# Mutating a nanobody against cytidine deaminase

The surface of cytidine deaminase covered by this nanobody comprised the start of the chain, the first helix, and nearby beta strands with their loops. It offered a mixture of nonpolar side chains, charged groups and exposed backbone.

Target sequence: MDWQPLIKAAHEAIKNSYAPYSHYRVASSILGESGKIYTGVNVENASYGLTVCAERTAIFRAISEGERKFKALFVLADGNNKPVPCGACLQVIKEFANSIPIACGTLGSEEIFLSNLNELLPYPFEFKKG

Starting nanobody sequence: QLQLVESGGGLVQAGGSLRLSCTASGRARAMGWFRQGPGKEREFVALIGLSGDFQYYADSVKGRFTISRDNAKNTLYLQMNSLKSEDTAVYYCAATNNPKVRRWNLDYWGKGTRVTVSS

Modelled complex:
């Protein structure tokens, strides 16, 4: 698949990041099974435990609009480090995806870190059935 | 130790098409095409991930070039359409097995294949 639409959507979304405490802007774009792209940005809270990452805001938006499965996720951050999703965000992604490609970039760079869900979260929490 | 051999370069008229191939001696996590035109620095053209799920293009070739790979044959392709004189360059196949690359670091390079686009 061509990733340019996901990358473009994240670049447009990152301007709306709410990060007054860390000053670290993050956006994410996620491709639903329908072919639609959803975006999200980090939304910080003074109580850091209430902060929601860009990946989760994108997923929650997509789920609220009727998606249930995802094909790909892109994360974009303002900064010098690659913005690999944290474990909490990865666990939320796992609820709605098997192994999907995950790519990460930084503002002002054409360099892209390429990975997938199984590499980033090899031993997710799962309930045993039955 | 991954060896890459390009083929398919040649002379083509502007507006024409050409397909480049690159045979690898083994599997690579990501593969890509770079090019170096006369008097210019080497530049990125396109990149493809292991399963083909990820593809990325330089703005100068977007919509005209298509990267693909056949993992059964360890072969990388670049379909070049609507060729322009500015596409004249030596095209290099490159590959890497680094799973978490902060910057594009392609570890293995072919010797290149020449593409000349005439008016």
């Amino acid at each position: 698949m061509d990733w340019q639409p996901l990358i473009k959507a994240a670049h447009e979304a990152i301007k709306n990041s709410y990060a007054p405490y860390s000053h670290y802007r993050v956006a994410s774009s996620i491709l639903g099974e329908s072919g639609k792209i959803y975006t999200g940005v980090n939304v910080e809270n003074a109580s850091y435990g209430l902060t929601v990452c860009a990946e989760r805001t994108a997923i929650f938006r997509a789920i609220s609009e009727g998606e249930r499965k995802f094909k790909a996720l892109f994360v974009l951050a303002d900064g010098n480090n690659k913005p690999v999703p944290c474990g909490a965000c990865l666990q939320v992604i796992k609820e709605f995806a098997n192994s999907i490609p995950i790519a990460c970039g930084t503002l002002g760079s054409e360099e892209i870190f390429l990975s997938n869900l199984n590499e980033l979260l090899p031993y997710p929490f799962e309930f045993k059935k039955g | 130790q991954l060896q890459l051999v390009e083929s398919g370069g040649g002379l083509v008229q502007a507006g024409g098409s050409l397909r480049l191939s690159c045979t690898a001696s083994g599997r690579a996590r990501a593969m890509g095409w770079f090019r170096q035109g006369p008097g210019k620095e080497r530049e990125f053209v396109a990149l493809i991930g292991l399963s083909g799920d990820f593809q990325y293009y330089a703005d100068s070739v977007k919509g005209r070039f298509t990267i693909s790979r056949d993992n059964a044959k360890n072969t990388l392709y670049l379909q070049m359409n609507s060729l322009k004189s500015e596409d004249t360059a030596v095209y290099y196949c490159a590959a890497t097995n680094n799973p978490k690359v902060r910057r594009w670091n392609l570890d293995y390079w072919g010797k290149g294949t020449r593409v000349t686009v005439s008016s």

Binding was never measured, and every structure and outcome below came from a model that predicts structures. Residues are numbered sequentially along each chain, not by an antibody scheme. Each step made one mutation in the best design so far and was judged against that design.

1. Binder arginine 103 was mutated to leucine in the starting design, which had no reliable placement on the target from which to read contacts. The result was a better predicted binder, and the mutation was kept. Leu103 only grazed target Glu110, which explained little, although a shorter, uncharged side chain may have let its loop settle more easily.

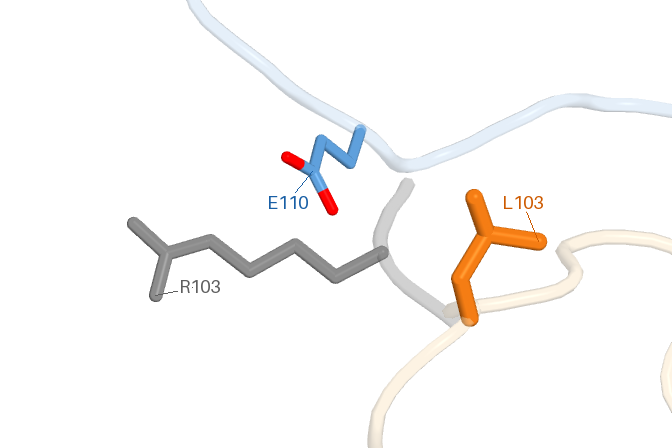
Arginine 103 to leucine near target Glu110, with the old binder laid onto the new pose, the old side chain gray, the new one orange and target residues blue. Dashes in these pictures mark polar contacts in a single prediction; the text follows the consensus of the predictions, so the two can differ.

2. Binder glycine 49, in light contact with target Leu114, was changed to leucine. This gave a far poorer predicted binder, so glycine stayed. The nanobody could no longer be placed with confidence, possibly because a bulky nonpolar group did not fit where there had been no side chain.

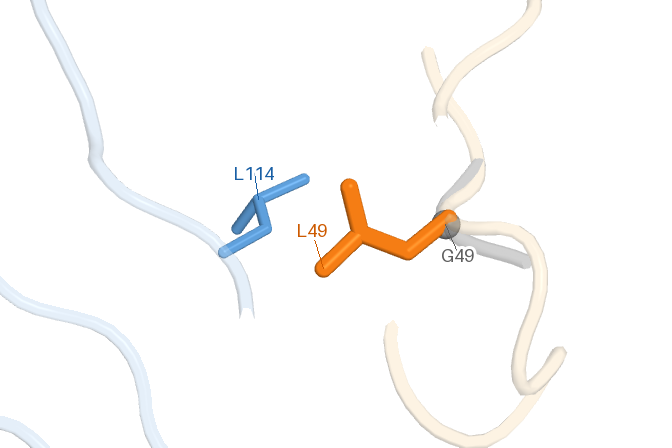
Glycine 49 to leucine near target Leu114, with the variant laid onto the earlier design's pose.

3. Binder lysine 100, which brushed target Glu111, Ile112 and Phe113, was mutated to tyrosine. The variant was a better predicted binder and became the best design so far. Tyr100 rested against target Lys82, Glu111 and Phe113. Its ring probably offered a broader packing surface than the flexible lysine, and it also removed a positive charge near target Lys82.

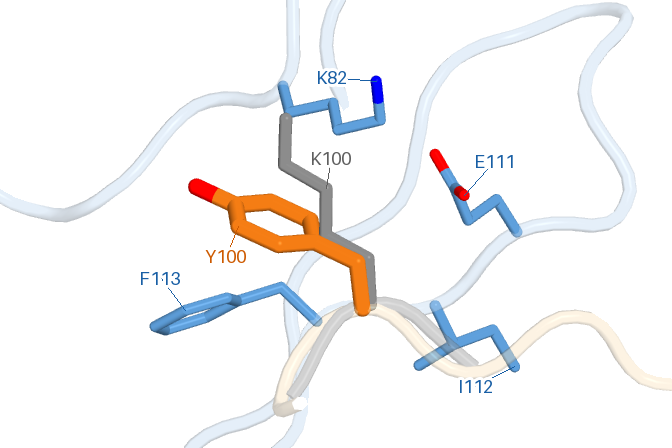
Lysine 100 to tyrosine, with target Lys82, Glu111, Ile112 and Phe113.

4. Binder glutamine 55 was changed to leucine. The glutamine lay against target Met1, and its backbone was hydrogen-bonded to the backbones of target Met1 and Trp3. A poorer predicted binder resulted and was set aside. Leu55 kept the packing and the bond to Trp3 but lost the bond to Met1, suggesting that a nonpolar side chain suited this exposed chain end less well.

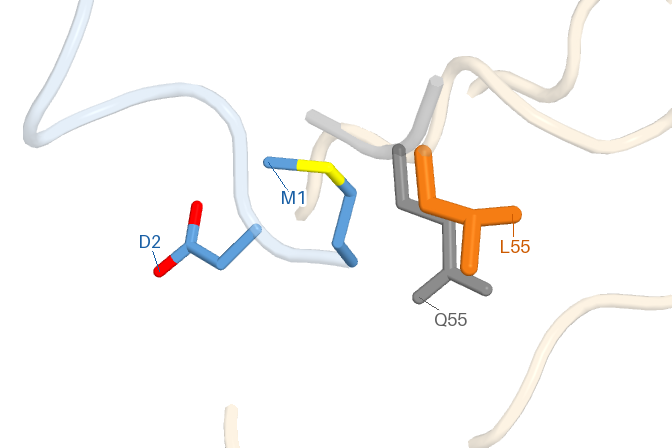
Glutamine 55 to leucine, with target Met1 and Asp2.

5. Binder glycine 52, which just reached target Met1, was mutated to methionine. This made a poorer predicted binder, and glycine was retained. Met52 touched target Met1 just as faintly, so the mutation may have cost the loop glycine's flexibility without adding useful packing.

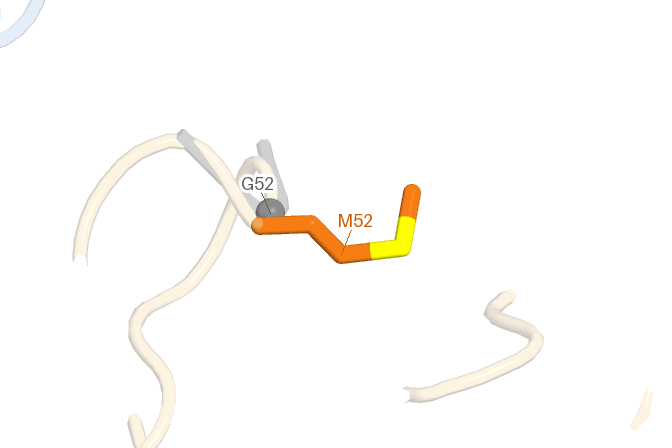
Glycine 52 to methionine, with no target residue close enough to be drawn.

6. Binder arginine 102, which lay against target Glu111 and formed a salt bridge with it, was changed to threonine. The variant was a far poorer predicted binder and was dropped. Thr102 still packed against the glutamate, but a short, neutral side chain cannot pair with its charge, which was the likely cost.

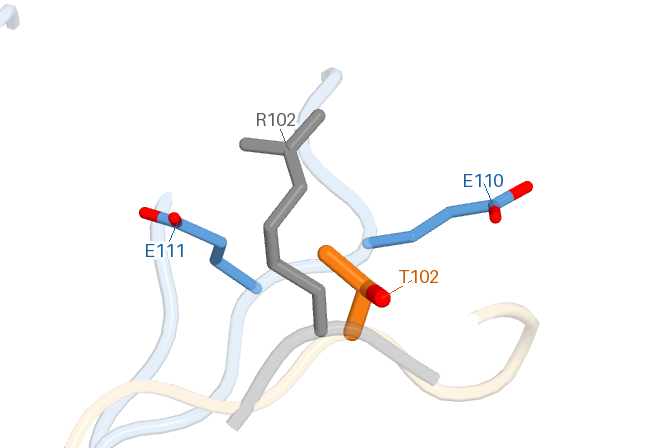
Arginine 102 to threonine, with target Glu110 and Glu111.

7. Binder arginine 29 was mutated to serine. The arginine made a hydrogen bond to the backbone of target Leu114 and a salt bridge with target Glu119. The outcome was a far poorer predicted binder, so arginine stayed. No dependable pose emerged, probably because serine had neither the reach nor the charge to replace those contacts.

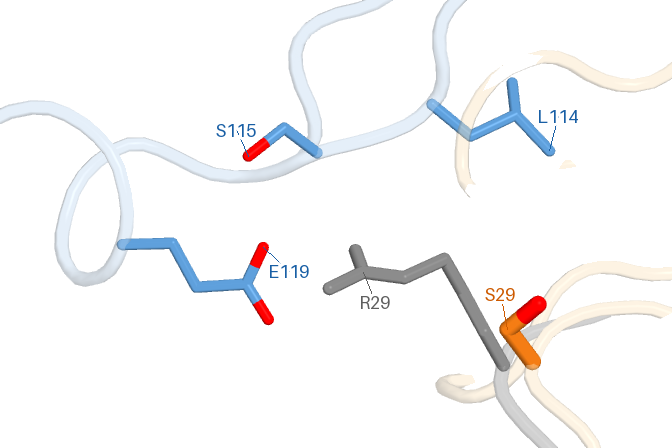
Arginine 29 to serine, with target Leu114, Ser115 and Glu119.

8. Binder tyrosine 56, which sat against Gln4 and Ile7 of the target's first helix, was changed to tryptophan. This produced a far poorer predicted binder and was not kept. Trp56 touched the same residues and target Trp3 as well, but binder Tyr57 lost its backbone hydrogen bond to target Gln4. The larger ring may have gained its contact by pushing the neighboring backbone out of position.

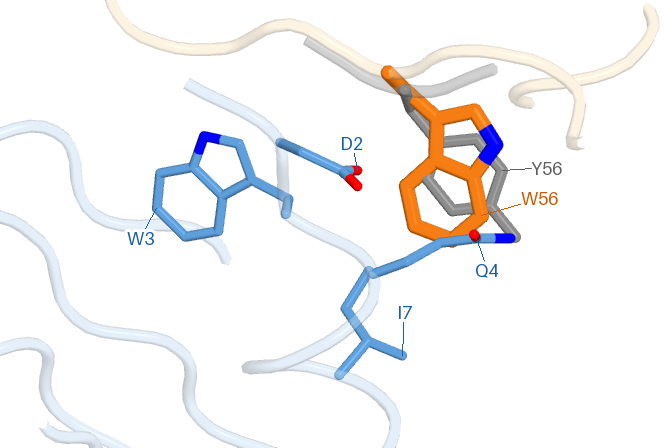
Tyrosine 56 to tryptophan, with target Asp2, Trp3, Gln4 and Ile7.

9. Binder phenylalanine 54, nestled among target Trp3, Ala103, Ile112 and Leu114, was mutated to glycine. A far poorer predicted binder followed, and phenylalanine was retained. The variant had no trustworthy placement. Removing the ring presumably uncovered the hydrophobic patch between the target's helix and strands, and glycine may also have loosened the binder loop.

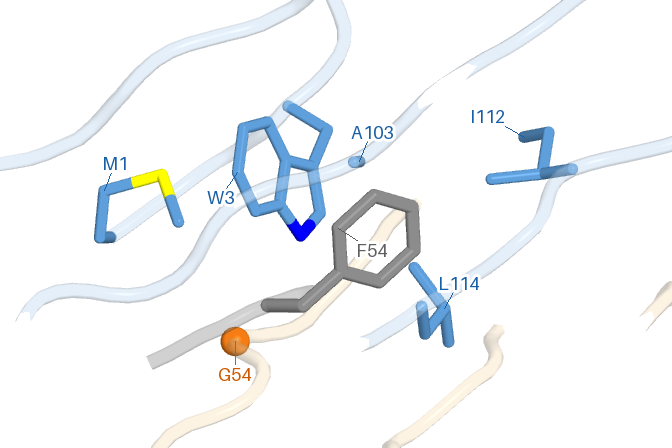
Phenylalanine 54 to glycine, with target Met1, Trp3, Ala103, Ile112 and Leu114.

10. Binder glutamine 55, with its packing against target Met1 and its backbone bonds to target Met1 and Trp3, was changed to valine. The variant was a poorer predicted binder and was discarded. Val55 preserved the backbone bonds but lost the packing. Like leucine, it held only part of glutamine's contacts, consistent with a preference for a polar residue here.

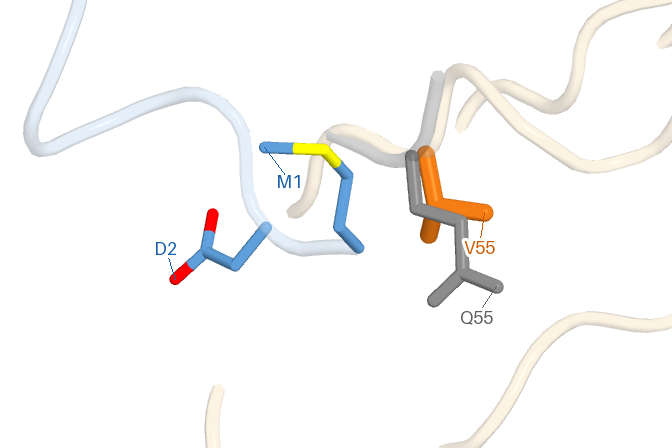
Glutamine 55 to valine, with target Met1 and Asp2.

11. Binder valine 101 was mutated to histidine. The valine paired its backbone with that of target Ile112 and leaned on target Leu114. This yielded a far poorer predicted binder, so valine remained. The pose became uncertain, perhaps because a larger, more polar ring could not sit against Leu114 while the backbones stayed paired.

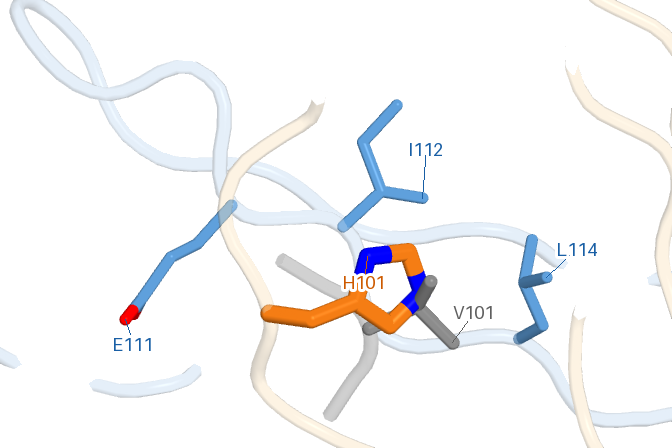
Valine 101 to histidine, with target Glu111, Ile112 and Leu114.

12. Binder leucine 50, which had no consistent contact with the target, was changed to tryptophan. The variant was about as good a predicted binder as before, and leucine was left in place. Trp50 found no lasting contact either, so the added bulk was probably accommodated outside the interface.

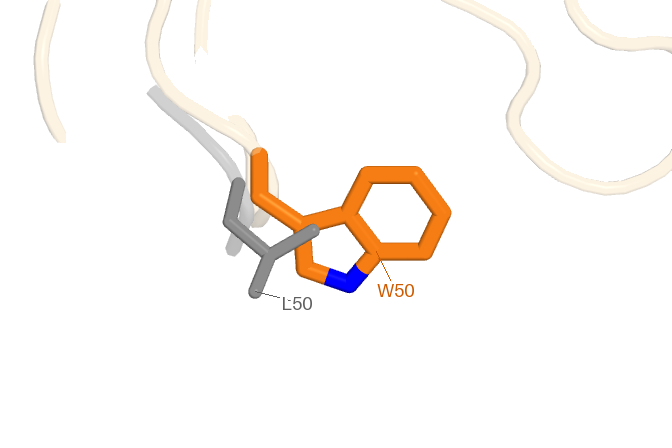
Leucine 50 to tryptophan, with no target residue near enough to be drawn.

13. Binder tyrosine 56, still resting on target Gln4 and Ile7, was mutated to leucine. This gave a better predicted binder, which was carried forward. Leu56 packed against Gln4 alone, while binder Tyr57 gained contact with target Asp2. In contrast to tryptophan, a more compact nonpolar side chain may have let this stretch of the nanobody sit closer to the target.

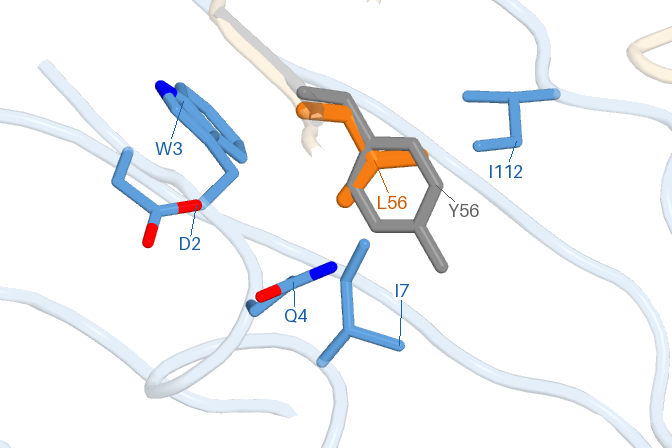
Tyrosine 56 to leucine, with target Asp2, Trp3, Gln4, Ile7 and Ile112.

14. Binder leucine 56, packed against target Gln4, was changed to asparagine. The result was a far poorer predicted binder, and leucine stayed. Asn56 only skimmed target Asp2 and Gln4. Farther away, binder Leu103 lost its backbone bond with target Glu110 and its packing against target Ile112. Since asparagine and leucine are similar in size, nonpolar character at position 56 probably helped to seat the wider interface.

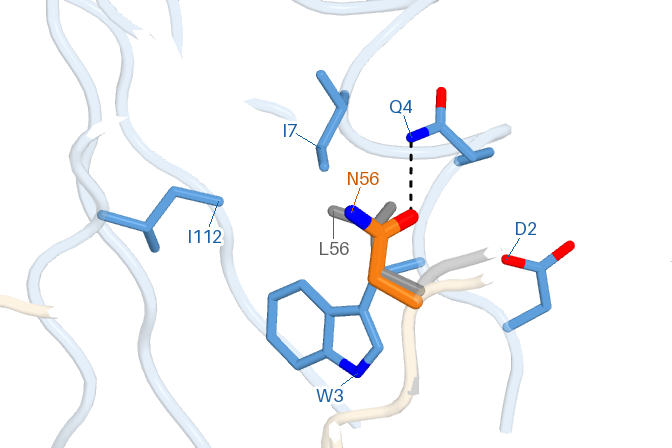
Leucine 56 to asparagine, with target Asp2, Trp3, Gln4, Ile7 and Ile112.

15. Binder glycine 49, by now without a stable target contact, was mutated to asparagine. The variant proved a better predicted binder and became the best design so far. Asn49 made no stable contact either, and binder Asp53 lost its backbone bond with target Met1, so the contacts did not explain the gain. A polar side chain may have supported the nanobody's own loop where leucine, tried in an earlier design, did not.

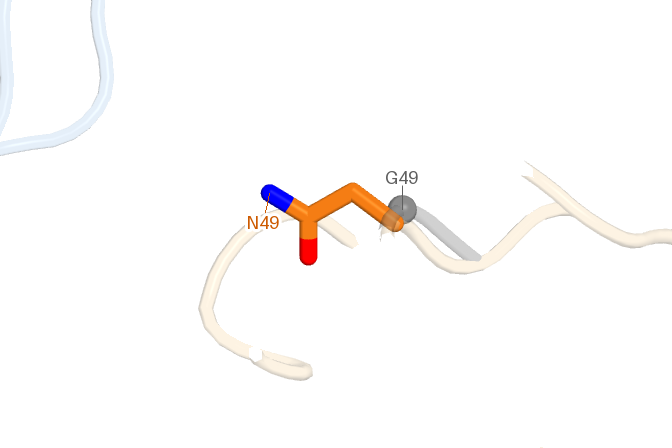
Glycine 49 to asparagine, with no target residue close enough to be shown.

16. Binder glutamine 55, which still lay on target Met1 and paired with the backbones of target Met1 and Trp3, was changed to threonine. This made a comparable predicted binder, and glutamine was kept. Thr55 retained the pairing and traded the packing for hydrogen bonds to the backbones of target Met1 and Asp2. Threonine is shaped much like valine, so its hydroxyl was the likely compensation.

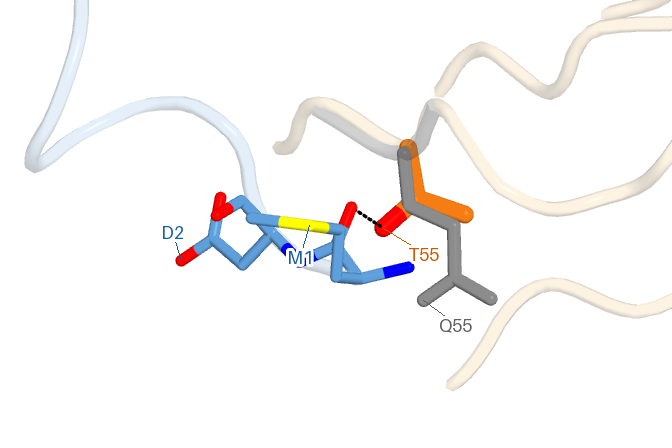
Glutamine 55 to threonine, with target Met1 and Asp2.

17. Binder proline 99, which sat against target Phe113 and shared a backbone hydrogen bond with target Leu114, was mutated to asparagine. Predicted binding was essentially unchanged, and proline remained. Asn99 kept those contacts and added hydrogen bonds to target Glu119 and the Leu114 backbone, but binder Arg29 lost its own bond to that backbone. The gains and the loss may have cancelled.

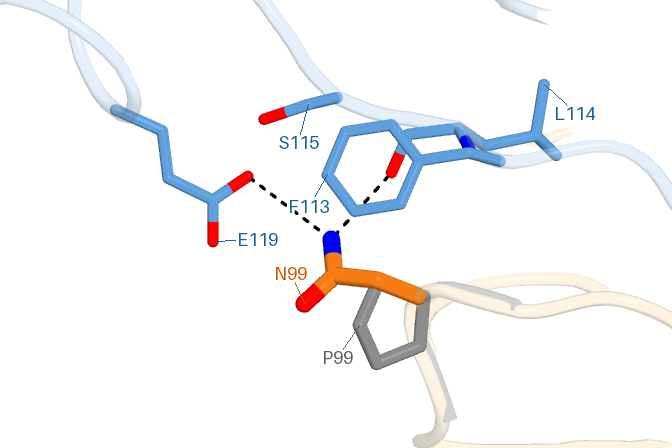
Proline 99 to asparagine, with target Phe113, Leu114, Ser115 and Glu119.

18. Binder alanine 30, which lightly touched target Leu114, was changed to methionine. The variant was a far poorer predicted binder and was rejected. Met30 packed against Leu114, but binder Val101 no longer did. Binder Phe54 also lost its packing against target Ile112, as did binder Trp104 against target Glu111. The long side chain appeared to have crowded out more valuable contacts.

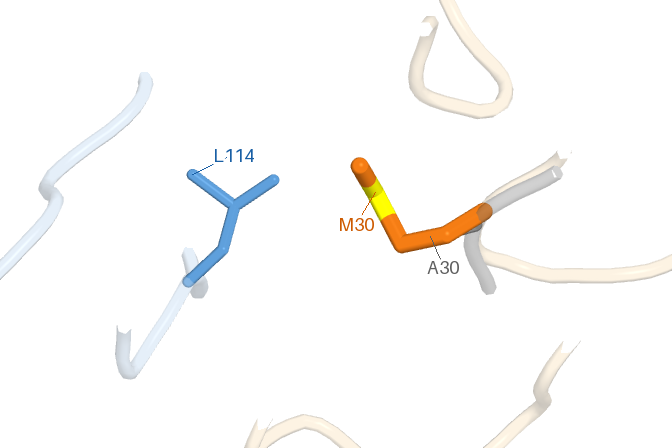
Alanine 30 to methionine, with target Leu114.

The best design overall came from step 15 and was a far better predicted binder than the start, with a confidently modelled interface. It combined glycine 49 to asparagine, tyrosine 56 to leucine, lysine 100 to tyrosine and arginine 103 to leucine.

Final nanobody sequence: QLQLVESGGGLVQAGGSLRLSCTASGRARAMGWFRQGPGKEREFVALINLSGDFQLYADSVKGRFTISRDNAKNTLYLQMNSLKSEDTAVYYCAATNNPYVRLWNLDYWGKGTRVTVSS

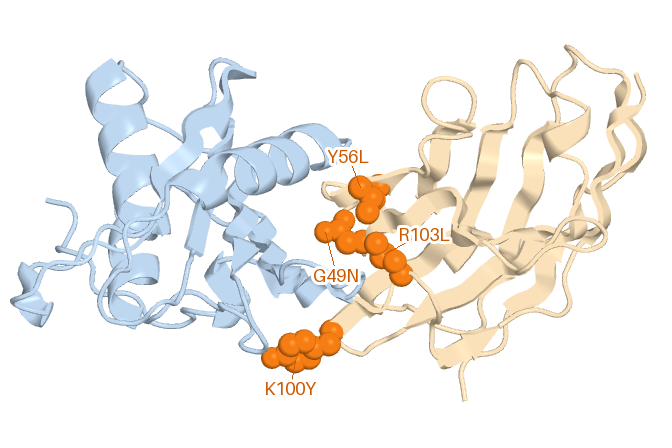
The whole final complex, with the target pale blue, the binder pale orange and the side chains that differ from the start as orange spheres.

Along the target's stretch from Glu110 to Leu114, the predictions favored backbone pairing through binder positions 99, 101 and 103. They preferred an aromatic ring at 100, a compact nonpolar residue at 101 and leucine over arginine at 103, while 99 accepted proline or asparagine. Arginine was favored at binder position 29, where it reached target Glu119, and at 102 beside target Glu111, although the latter pair showed packing without a salt bridge in the final model.

Toward the target's first helix, the predictions favored binder Phe54 on the hydrophobic patch, a polar residue such as glutamine or threonine at 55, and a medium-sized nonpolar one at 56. Asparagine was preferred at 49 for reasons the contacts left open. The changes to avoid, by these predictions, were shortening binder Arg29, Phe54 or Arg102, placing bulky nonpolar groups at 30, 49 or 52, and using leucine or valine at 55, tryptophan or asparagine at 56, or histidine at 101.